Q: The target is S-adenosylmethionine decarboxylase from a Thorarchaeota archaeon: MMSLGVSVLIDLFGVTDPRPHQADWWERTLEDAVRVAGLTEIGLLAHQFPDQLHPGAGGLGHERPGGATAVALLAESHISVHTWPEFGRVLVDILTCGSNMDVDAVADLIEKSVPHTDMVVTRVPRGGDHE

The starting binder is an antibody Fv: VH: QVQLVQSGAEVKKPGASVKVSCKASGYTNTSLAISWVRQAPGQGLEWMGVISYFGRTNYAQKLQGRVTMTTDTSTSTAYMELRSLRSDDTAVYYCARVVSGAAMVWGQGTTVTVSS VL: DIQMTQSPSSLSASVGDRVTITCRASEDIYNLLSWYQQKPGKAPKLLIYADDILHTGVPSRFSGSGSGTDFTLTISSLQPEDFATYYCQQGYKIWTFGQGTKLEIK

Where do they meet?

A: On the target's V103–K112 helix, its T117–R123 strand and nearby loops, where acidic residues border hydrophobic ones. Binder residues are marked VH or VL and numbered sequentially along each chain; unmarked residues are the target's. All structures and outcomes here are computed predictions, untested by experiment. Each candidate is compared with the reference, the best design so far.

Q: True or false: VH N29F strengthens binding to the target.

A: False; predicted binding gets weaker. VH N29, in CDR-H1, only grazes T122, and with phenylalanine the complex cannot be placed reliably. So faint a contact does not explain the loss.

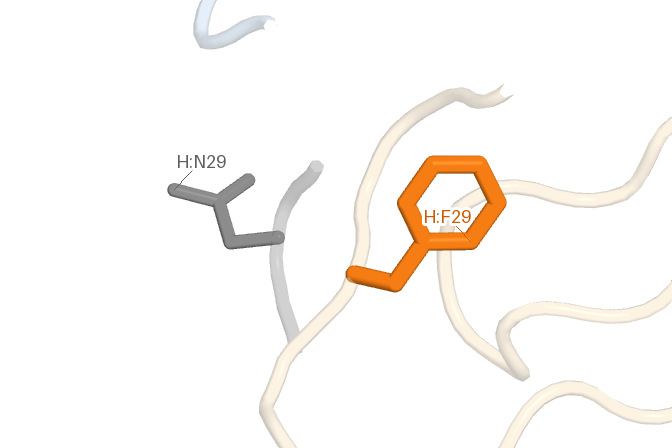
VH N29F laid onto the reference pose, with the old side chain gray and the new one orange; target residues, blue in these close-ups, are too distant to appear. Only one of the repeated predictions is pictured each time, with dashes for its possible hydrogen bonds; the text follows the consensus of the predictions, so the two can differ.

Q: Gain, loss or no change from VH S100R?

A: A large predicted loss. VH S100, in CDR-H3, hydrogen-bonds through its backbone to E111 and H116, and also bonds to the backbone and side chain of H116. Arginine leaves the binding mode uncertain. Despite the acidic neighbor, it is probably too long for a spot that suits a small hydroxyl.

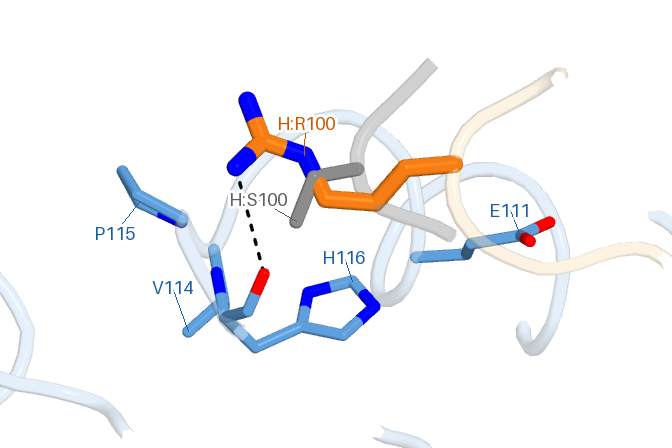
VH S100R with target E111, V114, P115 and H116.

Q: Say what VL I53F does to the interaction with the target.

A: It tightens the modelled interaction. VL I53, in CDR-L2, rests against P115; phenylalanine keeps that contact and also reaches D17. Aromatic rings sit well on proline, and the broader side chain plausibly covers more of these loops. This candidate becomes the reference.

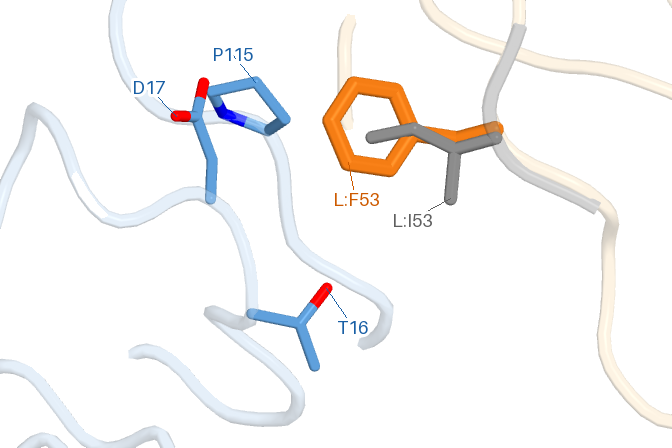
VL I53F with target T16, D17 and P115.

Q: True or false: VH R56K strengthens binding.

A: False; binding is predicted to weaken. VH R56, in CDR-H2, forms a salt bridge with D102 and a backbone hydrogen bond to D104. Lysine merely leans on D104, and VH Y53 and VH F54 lose their backbone bonds to that residue too. New contacts elsewhere, including a bond from VH S52 to D104, do not compensate. Positive charge alone seems insufficient without arginine's reach and forked tip.

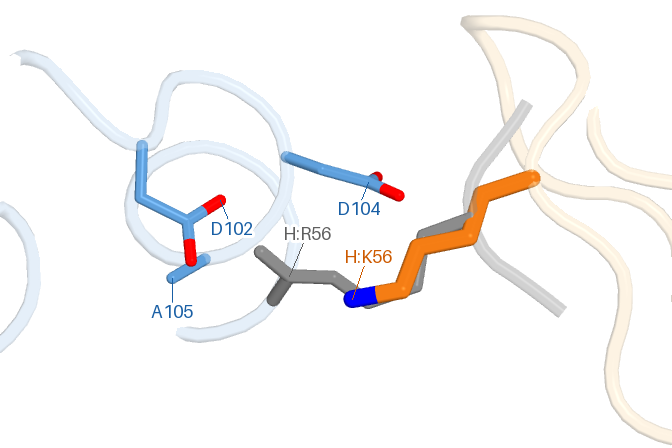
VH R56K with target D102, D104 and A105.

Q: Gain, loss or no change from VH S52R?

A: No real change is predicted, so the reference stays. VH S52, in CDR-H2, lies against D104. Arginine does too, and adds packing on D108 and salt bridges with D108 and E111. The cost of stripping water from those charges and fixing a flexible side chain may cancel the benefit.

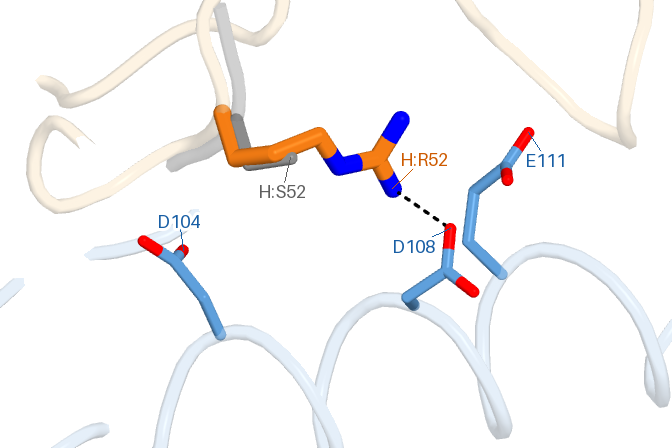
VH S52R with target D104, D108 and E111.

Q: What does VH S100Y do to the interaction?

A: It loosens the predicted interaction greatly. Serine's hydrogen bonds to E111 and H116 give way to a complex with no dependable arrangement. Tyrosine retains a hydroxyl, but at the end of a large ring. Together with the arginine result, this suggests there is little room here.

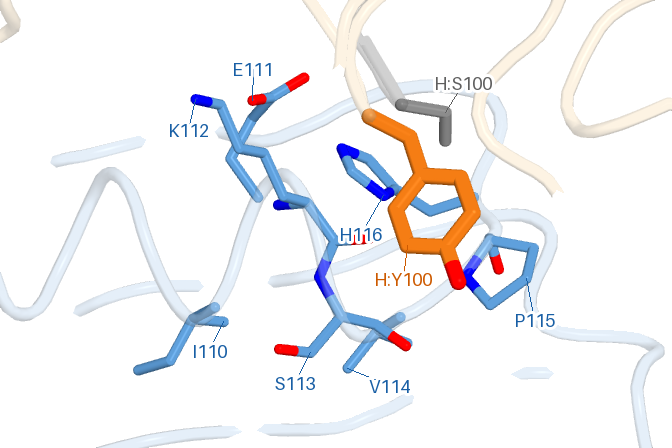
VH S100Y laid onto the reference pose, with the target stretch from I110 to H116.

Q: True or false: VL Y49A strengthens binding.

A: False; predicted binding is much weaker. VL Y49 is a framework residue beside CDR-L2 that packs against H116, and with alanine the model finds no convincing fit. A methyl group presumably cannot replace the ring's support for the histidine that CDR-H3 also holds.

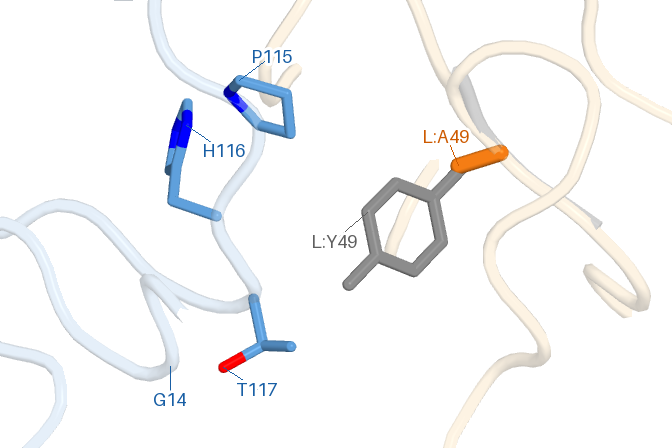
VL Y49A laid onto the reference pose, with target G14, P115, H116 and T117.

Q: Gain, loss or no change from VH T30S?

A: A predicted gain, and the replacement is carried forward. In the current reference, VH T30 of CDR-H1 simply touches V120. Serine keeps that contact and hydrogen-bonds to the V121 backbone, as threonine does in the starting design. Dropping the methyl branch may make it easier for the hydroxyl to meet the strand.

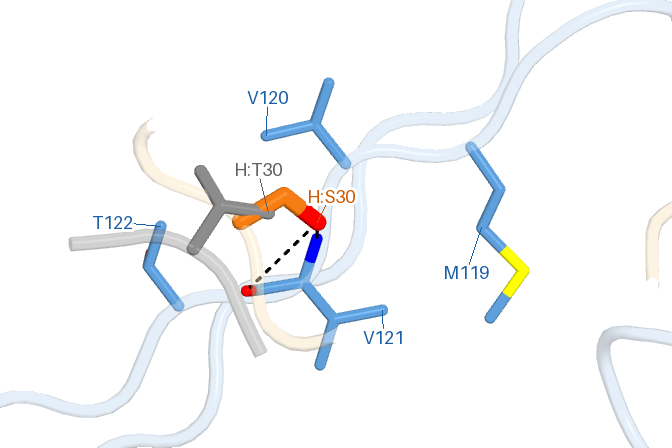
VH T30S with target M119, V120, V121 and T122.

Q: Say what VL L32V does to the interaction.

A: It tightens the predicted interaction and joins the reference. VL L32, in CDR-L1, packs against K112, whereas the shorter valine hardly reaches it. Meanwhile VH M104 gains contact with T117. The Fv may settle differently with less bulk here, but the contacts give no clear explanation.

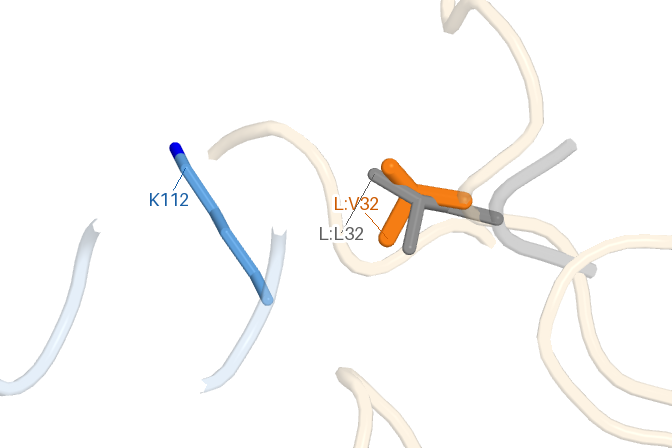
VL L32V with target K112.

Q: True or false: VH G55Y strengthens binding.

A: False; modelled binding falls sharply. The backbone of VH G55, in CDR-H2, hydrogen-bonds to D104, while tyrosine makes no lasting contact. VH S52 picks up a bond to D104, but VH S30 loses its hold on V120 and V121, and VH S31 loses its backbone pairing with V121. The loop may need a shape that glycine adopts easily, with distortion spreading to CDR-H1.

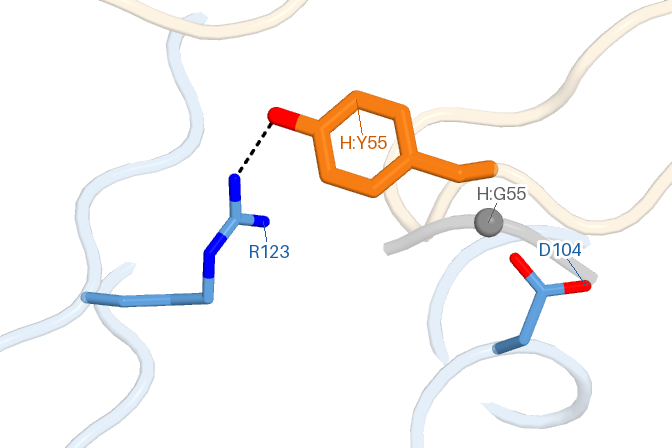
VH G55Y with target D104 and R123.

Q: Gain, loss or no change from VH V99T?

A: Essentially no change in the prediction, and the reference stands. VH V99, in CDR-H3, sits against H116 and T117. Threonine preserves both contacts and adds a backbone hydrogen bond to E111. The two side chains are similarly branched, so shape may matter more than polarity here.

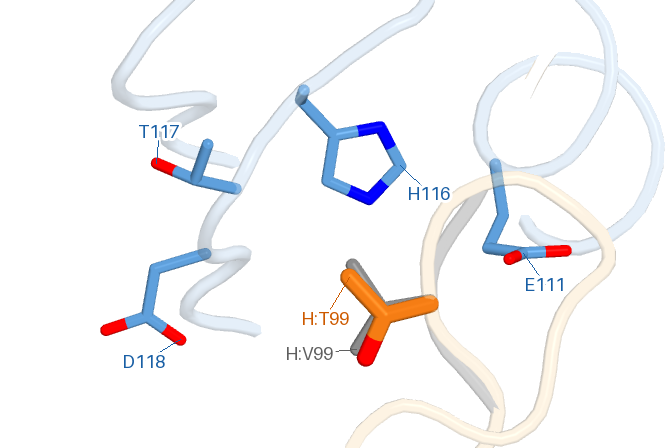
VH V99T with target E111, H116, T117 and D118.

Q: What does VH S30I do to the interaction?

A: It is predicted to loosen it substantially. Serine touches V120 and bonds to the V121 backbone; isoleucine holds neither steadily. VH V99 gains a backbone bond to E111, but VH M104 parts from T117 and VL Y49 from H116. Serine leads threonine and isoleucine trails badly, suggesting that the strand favors both a hydroxyl and minimal bulk.

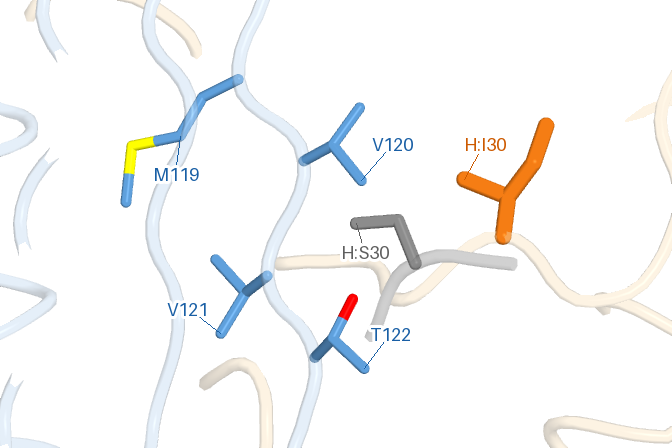
VH S30I with target M119, V120, V121 and T122.

Q: True or false: VH Y53F strengthens binding.

A: False; predicted binding is about the same, so tyrosine stays. VH Y53, in CDR-H2, covers A107, M119 and V121 while its backbone bonds to D104. Phenylalanine does all this and also touches E111, to which VH V99 gains a backbone bond. The ring appears to do the work on this hydrophobic patch, leaving the hydroxyl dispensable.

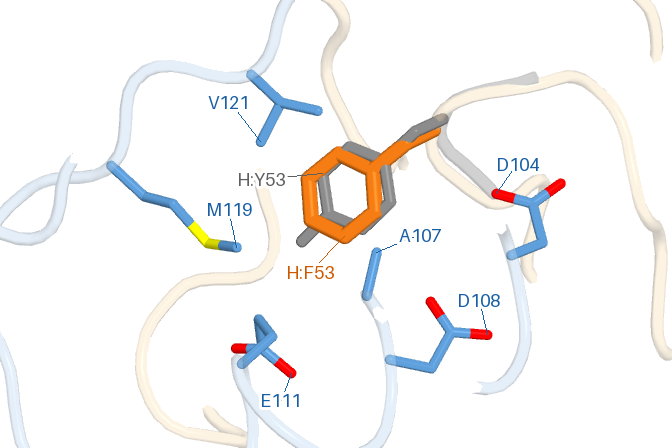
VH Y53F with target D104, A107, D108, E111, M119 and V121.

Q: Gain, loss or no change from VH R56S?

A: A large predicted loss. Arginine packs against D102 and D104, with a salt bridge to the first and a backbone bond to the second. Serine offers only a hydrogen bond to D104. VH S52 gains a bond to D104 and VH F54 reaches A107, but VH S30 and VH S31 let go of V121. As with lysine, losing the D102 bridge seems to unsettle contacts beyond this position.

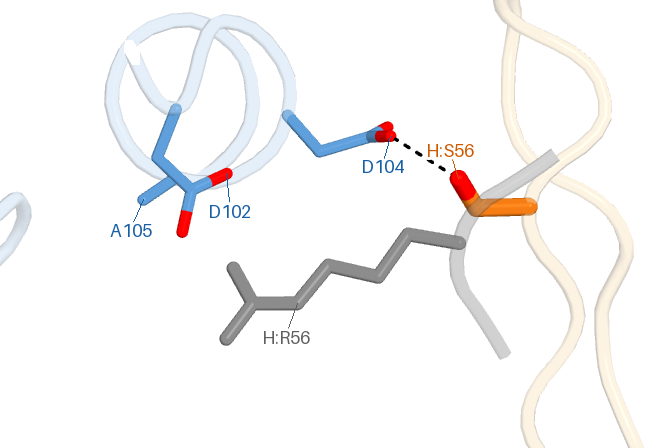
VH R56S with target D102, D104 and A105.

Q: Which design is best overall?

A: The one combining VH T30S with VL L32V/I53F. It is predicted to bind far better than the start, with a confidently modelled interface.

Its sequence is: VH: QVQLVQSGAEVKKPGASVKVSCKASGYTNSSLAISWVRQAPGQGLEWMGVISYFGRTNYAQKLQGRVTMTTDTSTSTAYMELRSLRSDDTAVYYCARVVSGAAMVWGQGTTVTVSS VL: DIQMTQSPSSLSASVGDRVTITCRASEDIYNVLSWYQQKPGKAPKLLIYADDFLHTGVPSRFSGSGSGTDFTLTISSLQPEDFATYYCQQGYKIWTFGQGTKLEIK

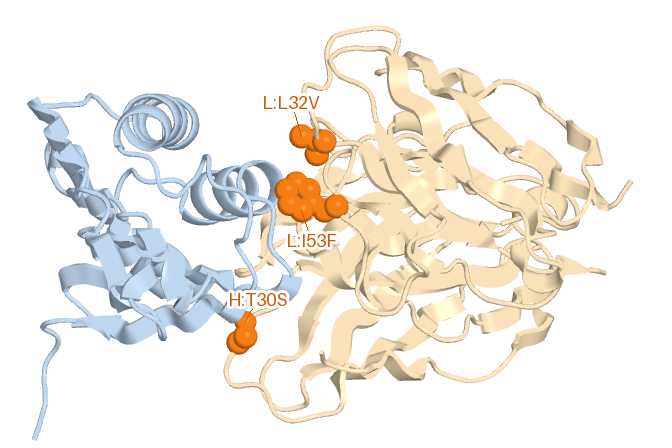
The final complex, with the target pale blue, the binder pale orange and the side chains that differ from the start as orange spheres.

Q: What does this target want from a binder?

A: The predictions favor arginine at VH 56 to pair with D102, and glycine at VH 55 in the loop whose backbone grips D104. An aromatic ring at VH 53 covers the patch between helix and strand. Along the strand, they favor serine at VH 30 for the V121 backbone. The neighboring pairing through VH S31, the packing of VH F54 and the salt bridge from VH R97 to D118 also carry the modelled interface, though none of these residues is varied.

Around P115 and H116, they favor a small serine at VH 100, valine or threonine at VH 99, tyrosine at VL 49 and phenylalanine at VL 53. Near K112, valine is preferred to leucine at VL 32.

The predictions argue against bulky side chains at VH 29, 30, 55 and 100, against shortening VH R56, and against removing the VL Y49 ring. Extra salt bridges from VH 52 are tolerated but bring no predicted advantage.